Engineer: An arginine in a loop of excisionase, our target, meets both chains of this antibody Fv.

The target sequence is: MQKYDSKSRRLSIGEASQRLGVHPDTLRRWETAGRISSTRTLGNQRRYEEIDIDALADGYSPDKGSDQ

The starting antibody is: VH: QVQLVESGGGVVRPGRSLRLSCAASGTDFRYFFMNWVRQAPGKGLEWVAYILGAGEKKYYRDSVKGRFTISRDDSKNTLYLQMNSLRTEDTAVYYCARLRPKVISPTTLLQALDVWGLGTTVTVSS VL: DIVMTQSPLSLSVTPGEPASISCRSSQSLVDDFGNNYLDWYLQKPGHSPQLLIYLASNRESGVPDRFSGSGSGTEYTLKISRVEAEDVGVYYCMQNGKIPRTFGQGTKLEIK

Predicted starting complex, target first:
């Protein structure tokens, strides 16, 4: 089973924090608390799934975001 | 309207296995962080397991670690709980519950269990 | 694990009178930014739980304004200003500050 679609949708911590309007340190603290997750590159850099970041931003959440 | 429907409960002897399913409808399942919560007969609520979005990170209560596995199949909008080596103390109604994460300020992340399923009953007895 | 202790465990209230339920955590539920990760749920008889209050004091959409939450750190309170018949059920606090998430024992509210 191939997963190359999911790999094309990963964001750096800079990109993720910018989309969310939060400081990168805030995002790291949320990850430590188990509120979001990332994977690591070989260079130990955090990568976030774009769909997880979009969910946090409520930019495509059909339940609550559309009610605003 | 988001709906969650659990299935797969039943009556089994100790040491056996069951797999619970939770089917989500009314939205794109990939956007949700999902939980299993159980309630023994006449008792309170007990959190069991939590899986973050894209299925990358899983958390368990200590009493089920190594025995239970939470997973999701986003192509089927379905959450699973594989329960191995069942014990009588695992007897409960099992709920799946949606956690809809949302950034609401530069320092605040909303994370509450806002949609719950109807529950499926697991009875572990001789 | 963070232990959540509710009191009282049972309440019997005359309709129209107030009710108050407390929830204490064995550790602070406050994050580095001052957020109190304490939620309240109601389980009506024969139903699944439903969210009432999140982040200690915020009412979920559709929850009547007679419900209010307060508190910080390790001490939290749910108040119902005027109890109605449909408020019957078991109230649970849940901490979402640390993993594993943990619930209080529940407080059963009945009508006298």
């Amino acid at each position: 089973m191939q997963k190359y679609d999911s790999k094309s949708r990963r964001l750096s911590i800079g990109e993720a924090s910018q989309r969310l309007g939060v400081h990168p340190d805030t995002l790291r603290r949320w990850e430590t608390a188990g509120r979001i997750s990332s994977t690591r590159t070989l260079g130990n850099q955090r990568r976030y799934e774009e769909i997880d970041i979009d969910a946090l931003a409520d930019g495509y959440s059909p339940d609550k975001g559309s009610d605003q | 309207q988001v709906q969650l429907v659990e299935s797969g409960g039943g009556v089994v002897r100790p040491g056996r296995s069951l797999r619970l399913s939770c089917a989500a409808s009314g939205t794109d399942f990939r956007y949700f962080f999902m939980n299993w919560v159980r309630q023994a007969p006449g008792k309170g609520l007990e959190w069991v397991a939590y899986i973050l979005g894209a299925g990358e990170k899983k958390y368990y209560r200590d009493s089920v670690k190594g025995r239970f596995t939470i997973s999701r199949d986003d192509s089927k909008n379905t959450l699973y709980l594989q329960m191995n080596s069942l014990r009588t103390e695992d007897t409960a109604v099992y709920y799946c519950a949606r956690l809809r994460p949302k950034v609401i300020s530069p320092t605040t992340l909303l994370q509450a269990l806002d949609v719950w399923g109807l529950g499926t009953t697991v009875t572990v007895s001789s | 694990d963070i232990v959540m202790t509710q009191s009282p465990l049972s309440l019997s209230v005359t309709p129209g009178e107030p009710a108050s339920i407390s929830c204490r955590s064995s550790q602070s539920l406050v994050d580095d930014f001052g957020n109190n990760y304490l939620d309240w749920y109601l389980q009506k008889p024969g139903h699944s739980p439903q969210l009432l209050i999140y982040l200690a004091s915020n009412r979920e959409s559709g929850v009547p304004d007679r419900f209010s939450g307060s508190g910080s750190g390790t001490e939290y309170t749910l108040k119902i200003s005027r109890v109605e018949a449909e408020d019957v059920g078991v109230y649970y606090c849940m901490q979402n500050g640390k993993i594993p998430r943990t619930f209080g024992q529940g407080t059963k509210l009945e009508i006298k």

Analyst: That is Arg35, which lies against H:Leu109, H:Gln111 and L:Tyr37. H: and L: mark the heavy and light chains, target residues have no prefix, and numbering is sequential along each chain. All structures and outcomes here are computed predictions, with nothing measured in a lab. Each candidate is compared with the reference, the best design so far.

Engineer: What does H:p.Asp114Ser do? This CDR-H3 aspartate has no stable contact with the target.

Analyst: It is predicted to be neutral and is not kept. Serine makes no lasting contact either, and L:Ile99 slips off Gly34 without apparent cost.

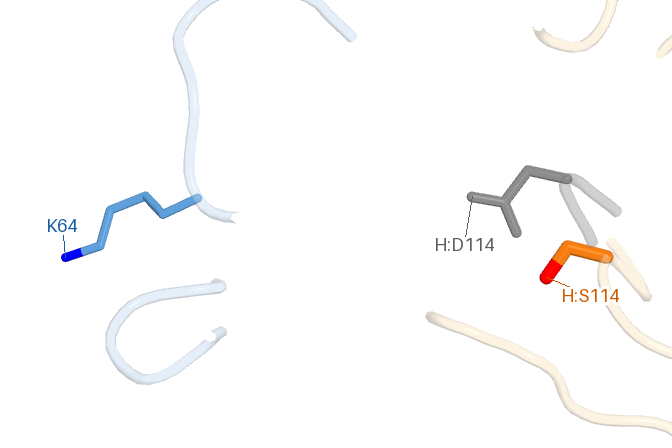
H:p.Asp114Ser is shown with Lys64, with the old side chain in gray, the new one in orange and the target in blue. These views use one predicted model apiece and draw its polar contacts as dashes; a bond that most other predictions lack is treated as absent in the text.

Engineer: In CDR-H1, H:Thr27 only grazes Pro62. How does H:p.Thr27His fare?

Analyst: It is favored by the calculation and becomes the reference. Histidine has no consistent target partner, while H:Tyr31 leaves Tyr60, L:Ile99 leaves Gly34, and H:Arg100 loses its salt bridge to Asp58. The contacts do not explain the gain.

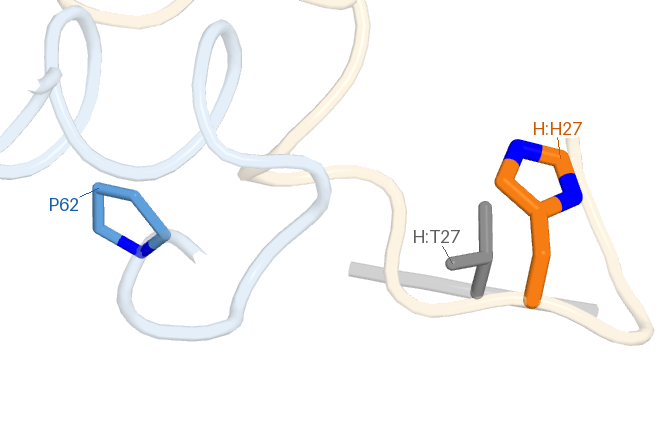
H:p.Thr27His is shown with Pro62.

Engineer: And H:p.Thr107Tyr, where the CDR-H3 threonine brushes Thr26 and Trp30?

Analyst: Predicted binding is weaker, so threonine stays. Tyrosine manages only a glancing contact with Trp30. Its ring may be hard to accommodate here while adding little packing.

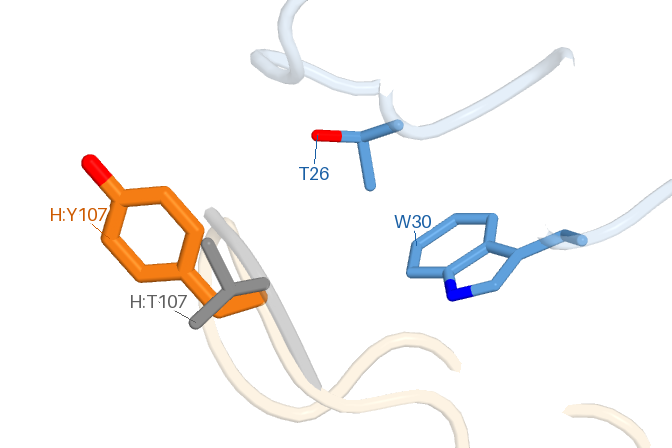
H:p.Thr107Tyr is shown with Thr26 and Trp30.

Engineer: H:Gly55 in CDR-H2 has no regular partner on the target. What about H:p.Gly55Val?

Analyst: Predicted affinity is higher, and the mutation joins the reference. Valine rests against Ser37, Ser38, Thr39 and Glu49, and its backbone hydrogen-bonds to Asp52. Covering that surface probably outweighs the losses elsewhere: H:Phe33 and H:Gly53 let go of Asp52, and H:Pro101 of Ala55.

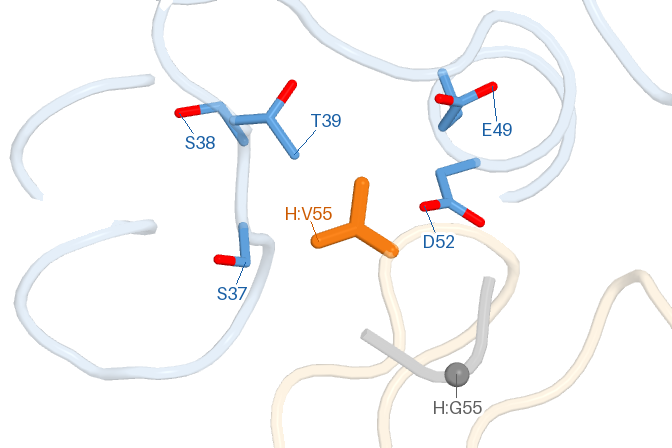
H:p.Gly55Val is shown with Ser37, Ser38, Thr39, Glu49 and Asp52, the old binder overlaid on the new pose.

Engineer: In CDR-L3, L:Gly97 skims Ala33 and Arg35. What happens with L:p.Gly97Leu?

Analyst: It is predicted to be tolerated, with no gain, so the reference stands. The residue hydrogen-bonds to Arg35 through its backbone, but the added side chain seems to find nothing to pack against.

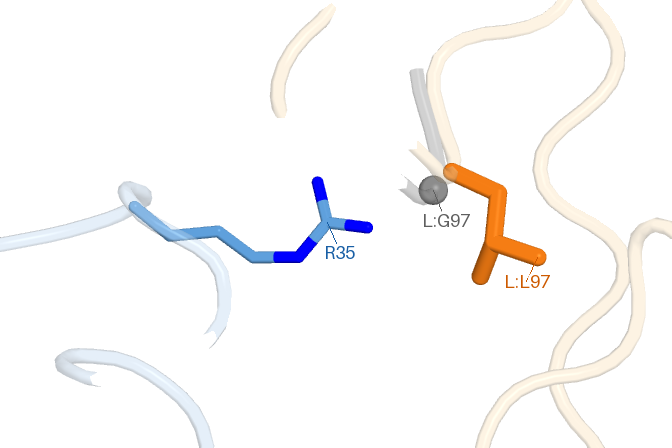
L:p.Gly97Leu is shown with Arg35.

Engineer: L:Tyr37 in CDR-L1 lies against Arg35. What if L:p.Tyr37Phe removes its hydroxyl?

Analyst: Predicted affinity is about the same, and tyrosine is retained. Phenylalanine also packs against Arg35, which suggests that the hydroxyl contributes little.

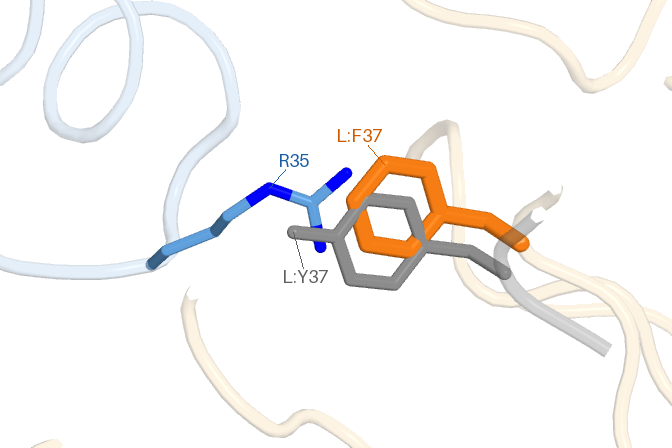
L:p.Tyr37Phe is shown with Arg35.

Engineer: H:Pro101 in CDR-H3 touches Leu56, and their backbones share a hydrogen bond. How does H:p.Pro101Ser compare?

Analyst: It is predicted to be beneficial and is carried forward. Serine keeps the packing with Leu56, though not the hydrogen bond, while H:Phe33 regains Asp52 and H:Val103 settles against Leu20. Removing the proline ring may free the loop to seat its neighbors better.

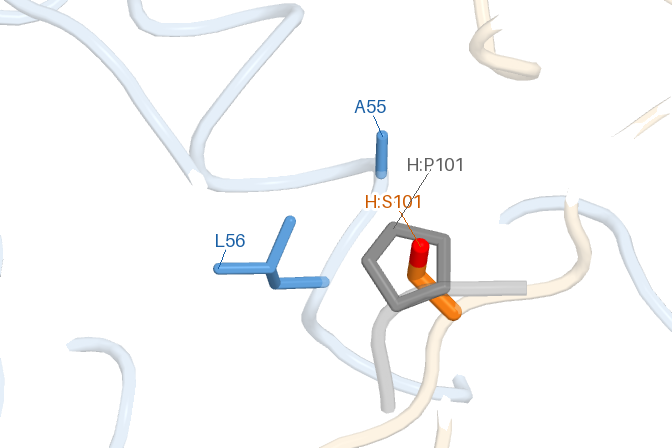
H:p.Pro101Ser is shown with Ala55 and Leu56.

Engineer: In this reference, H:Tyr31 of CDR-H1 covers Ile51, Asp54, Ala55 and Tyr60. What comes of H:p.Tyr31Leu?

Analyst: The candidate is predicted to be neutral and is set aside. Leucine keeps Ile51, Asp54 and Ala55 and trades Tyr60 for Gly59, while H:Lys102 loses its salt bridge to Asp58. A sizable nonpolar surface appears sufficient, with or without a ring.

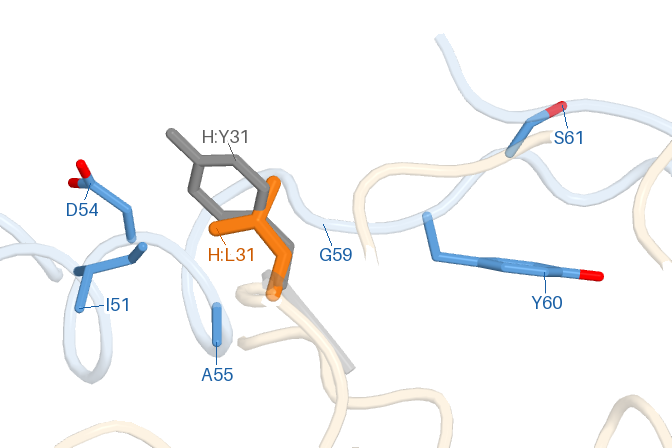
H:p.Tyr31Leu is shown with Ile51, Asp54, Ala55, Gly59, Tyr60 and Ser61.

Engineer: What about L:p.Ile99Leu in CDR-L3? The isoleucine only just reaches Ala33 and Gly34.

Analyst: Predicted binding is essentially unchanged, so isoleucine remains. Leucine is just as marginal against the same residues, so branching probably matters little here.

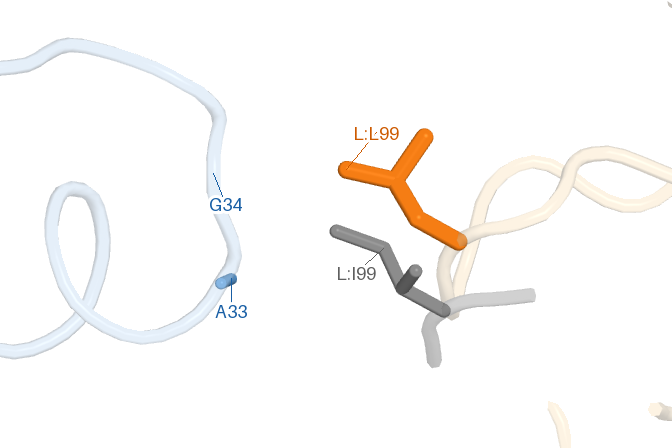
L:p.Ile99Leu is shown with Ala33 and Gly34.

Engineer: H:Leu52 in CDR-H2 sits on Ile36 and Ser37. What is the effect of H:p.Leu52Met?

Analyst: It is neither favored nor disfavored by the calculation, and leucine stays. Methionine keeps those partners and extends to Gly34 and Arg35. The cost of ordering a more flexible side chain may cancel the wider contact.

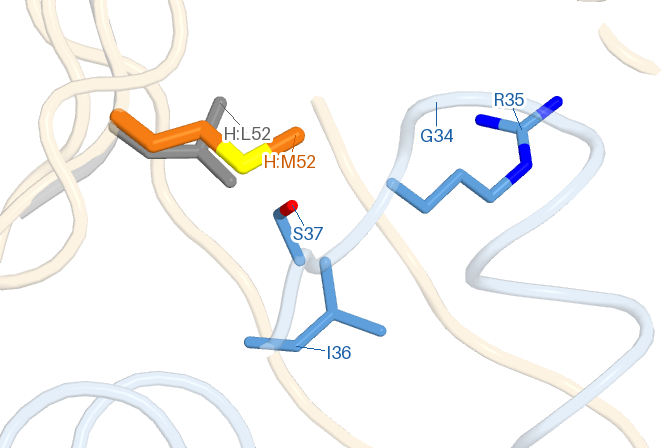
H:p.Leu52Met is shown with Gly34, Arg35, Ile36 and Ser37.

Engineer: L:Arg101 in CDR-L3 puts a positive charge near the likewise positive Arg35. How does L:p.Arg101Lys do?

Analyst: It is predicted to be neutral, leaving the reference as it is. Lysine avoids that close approach but finds no stable partner, and H:Val55 loses touch with Glu49. Any relief of repulsion seems small or offset.

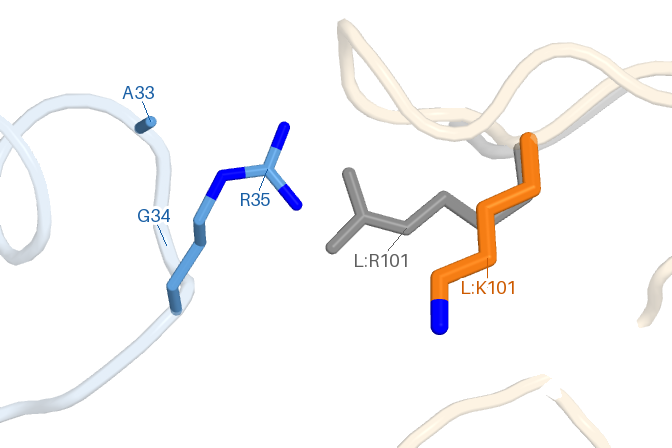
L:p.Arg101Lys is shown with Ala33, Gly34 and Arg35.

Engineer: In CDR-L1, L:Phe33 leans on Thr26 and Arg29 of a target helix. What follows from L:p.Phe33Asp?

Analyst: The mutation is predicted to be tolerated but brings no advantage and is not adopted. Aspartate gives up the packing and forms a salt bridge with Arg29, apparently an even exchange.

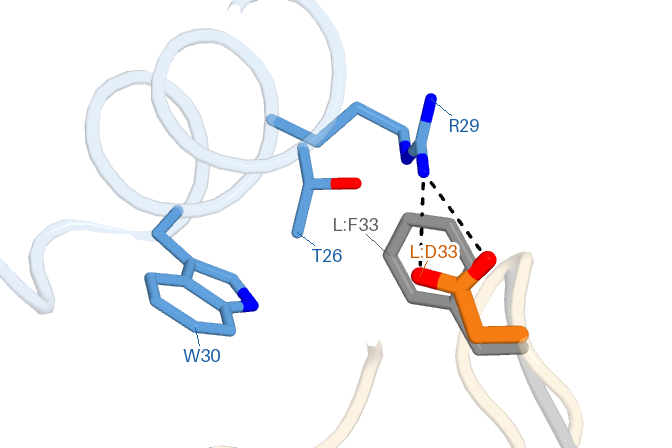
L:p.Phe33Asp is shown with Thr26, Arg29 and Trp30.

Engineer: H:Arg100 in CDR-H3 now has no persistent target contact. What does H:p.Arg100Lys change?

Analyst: Predicted affinity holds level, and arginine is kept. Lysine also lacks a steady partner and preserves the positive charge, so the target probably sees little difference.

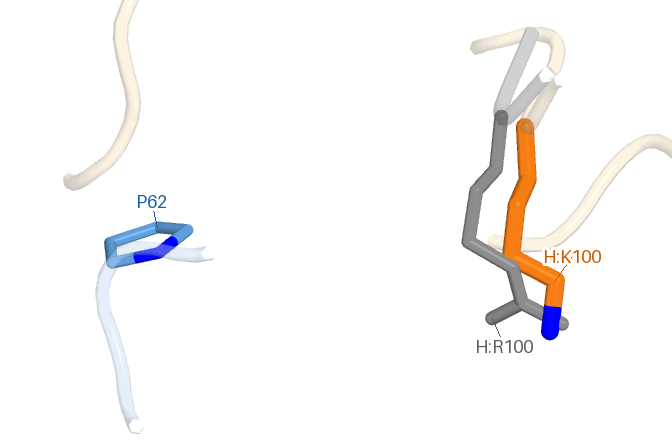
H:p.Arg100Lys is shown with Pro62.

Engineer: And H:p.Arg100Ser, replacing that same unengaged arginine?

Analyst: That is predicted to be deleterious and is dropped. Serine has no stable contact either, so direct contacts do not account for it. Since lysine serves, a long, positive side chain may support the loop or attract acidic target residues such as Asp58 from a distance.

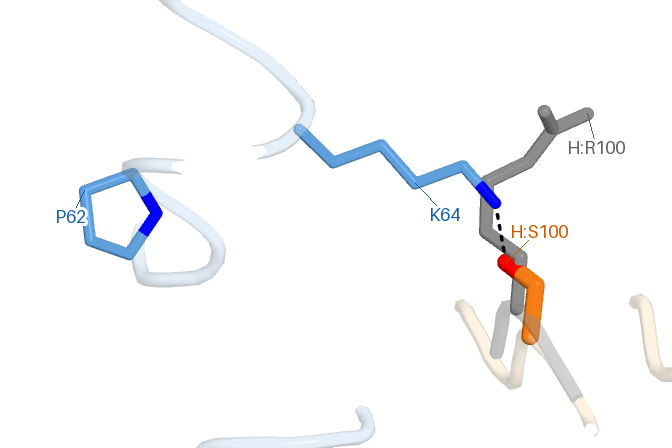
H:p.Arg100Ser is shown with Pro62 and Lys64.

Engineer: H:Leu109 in CDR-H3 contacts Trp30, Arg35 and Leu56. How does H:p.Leu109Gln turn out?

Analyst: Predicted binding is far weaker, so leucine stays. Glutamine reaches the same residues and adds a backbone hydrogen bond to Arg35, but H:Tyr31 loses Tyr60, H:Phe33 loses Asp52 and H:Ser101 loses Leu56. Burying a polar amide in this largely nonpolar patch is probably costly and may unsettle the surrounding interface.

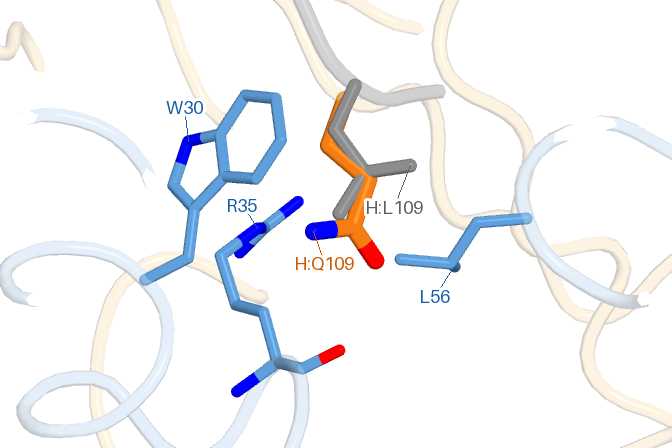
H:p.Leu109Gln is shown with Trp30, Arg35 and Leu56.

Engineer: What if H:p.Leu109Ile swaps that leucine among Trp30, Arg35 and Leu56 for its isomer?

Analyst: It is disfavored by the calculation, though less severely, and the reference holds. Isoleucine keeps those partners, while H:Val55 comes off Glu49. Hydrophobicity alone seems insufficient, and branching next to the backbone probably fits less well.

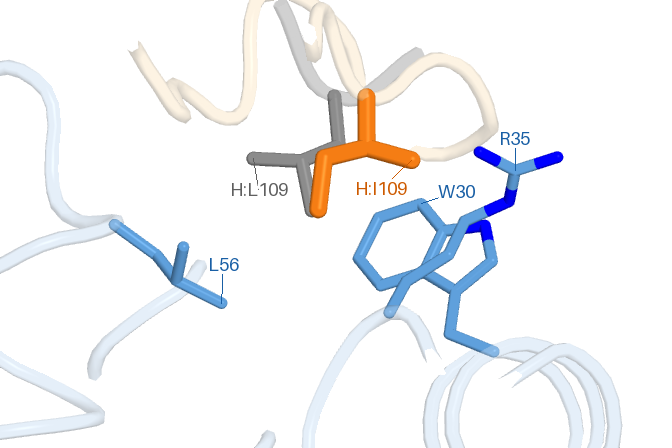
H:p.Leu109Ile is shown with Trp30, Arg35 and Leu56.

Engineer: Returning to L:Tyr37, whose ring rests on Arg35, what does L:p.Tyr37Glu do?

Analyst: It is predicted to be neutral and is not carried forward. Glutamate forms a salt bridge with Arg35, which plausibly makes up for the lost ring packing.

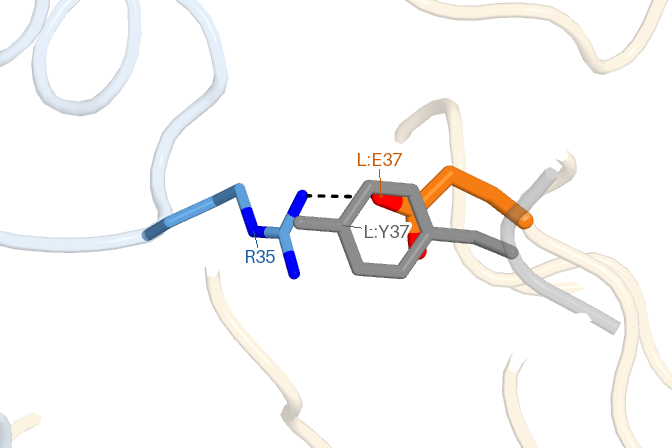
L:p.Tyr37Glu is shown with Arg35.

Engineer: Which design is best overall?

Analyst: The one carrying H:p.Thr27His + H:p.Gly55Val + H:p.Pro101Ser. It is strongly favored by the calculation over the start, and its interface is predicted with confidence.

Its sequence is: VH: QVQLVESGGGVVRPGRSLRLSCAASGHDFRYFFMNWVRQAPGKGLEWVAYILGAVEKKYYRDSVKGRFTISRDDSKNTLYLQMNSLRTEDTAVYYCARLRSKVISPTTLLQALDVWGLGTTVTVSS VL: DIVMTQSPLSLSVTPGEPASISCRSSQSLVDDFGNNYLDWYLQKPGHSPQLLIYLASNRESGVPDRFSGSGSGTEYTLKISRVEAEDVGVYYCMQNGKIPRTFGQGTKLEIK

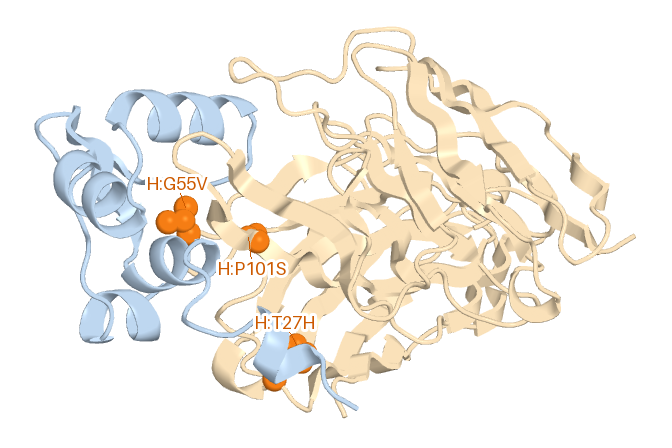
The whole final complex is shown with the target in pale blue, the binder in pale orange and the side chains that differ from the start as orange spheres.

Engineer: So what does this target want from a binder?

Analyst: The predictions favor leucine at H:109 against Trp30, Arg35 and Leu56, and valine over glycine at H:55, covering Ser37, Thr39 and Glu49. They also prefer serine to proline at H:101, arginine or lysine at H:100, and, for unclear reasons, histidine to threonine at H:27.

In the model, H:Val103 lies on Leu20, Trp30 and Leu56, H:Gln111 hydrogen-bonds to Arg35, and salt bridges join H:Lys102 to Asp58 and L:Asp32 to Arg29, although no candidate tests those positions. There is latitude elsewhere: tyrosine or leucine serves at H:31, leucine or methionine at H:52, and either a ring or an acid at L:33 and L:37, facing the target's arginines.

The predictions argue against tyrosine at H:107, serine at H:100, isoleucine at H:109 and, above all, a polar glutamine in that leucine's place.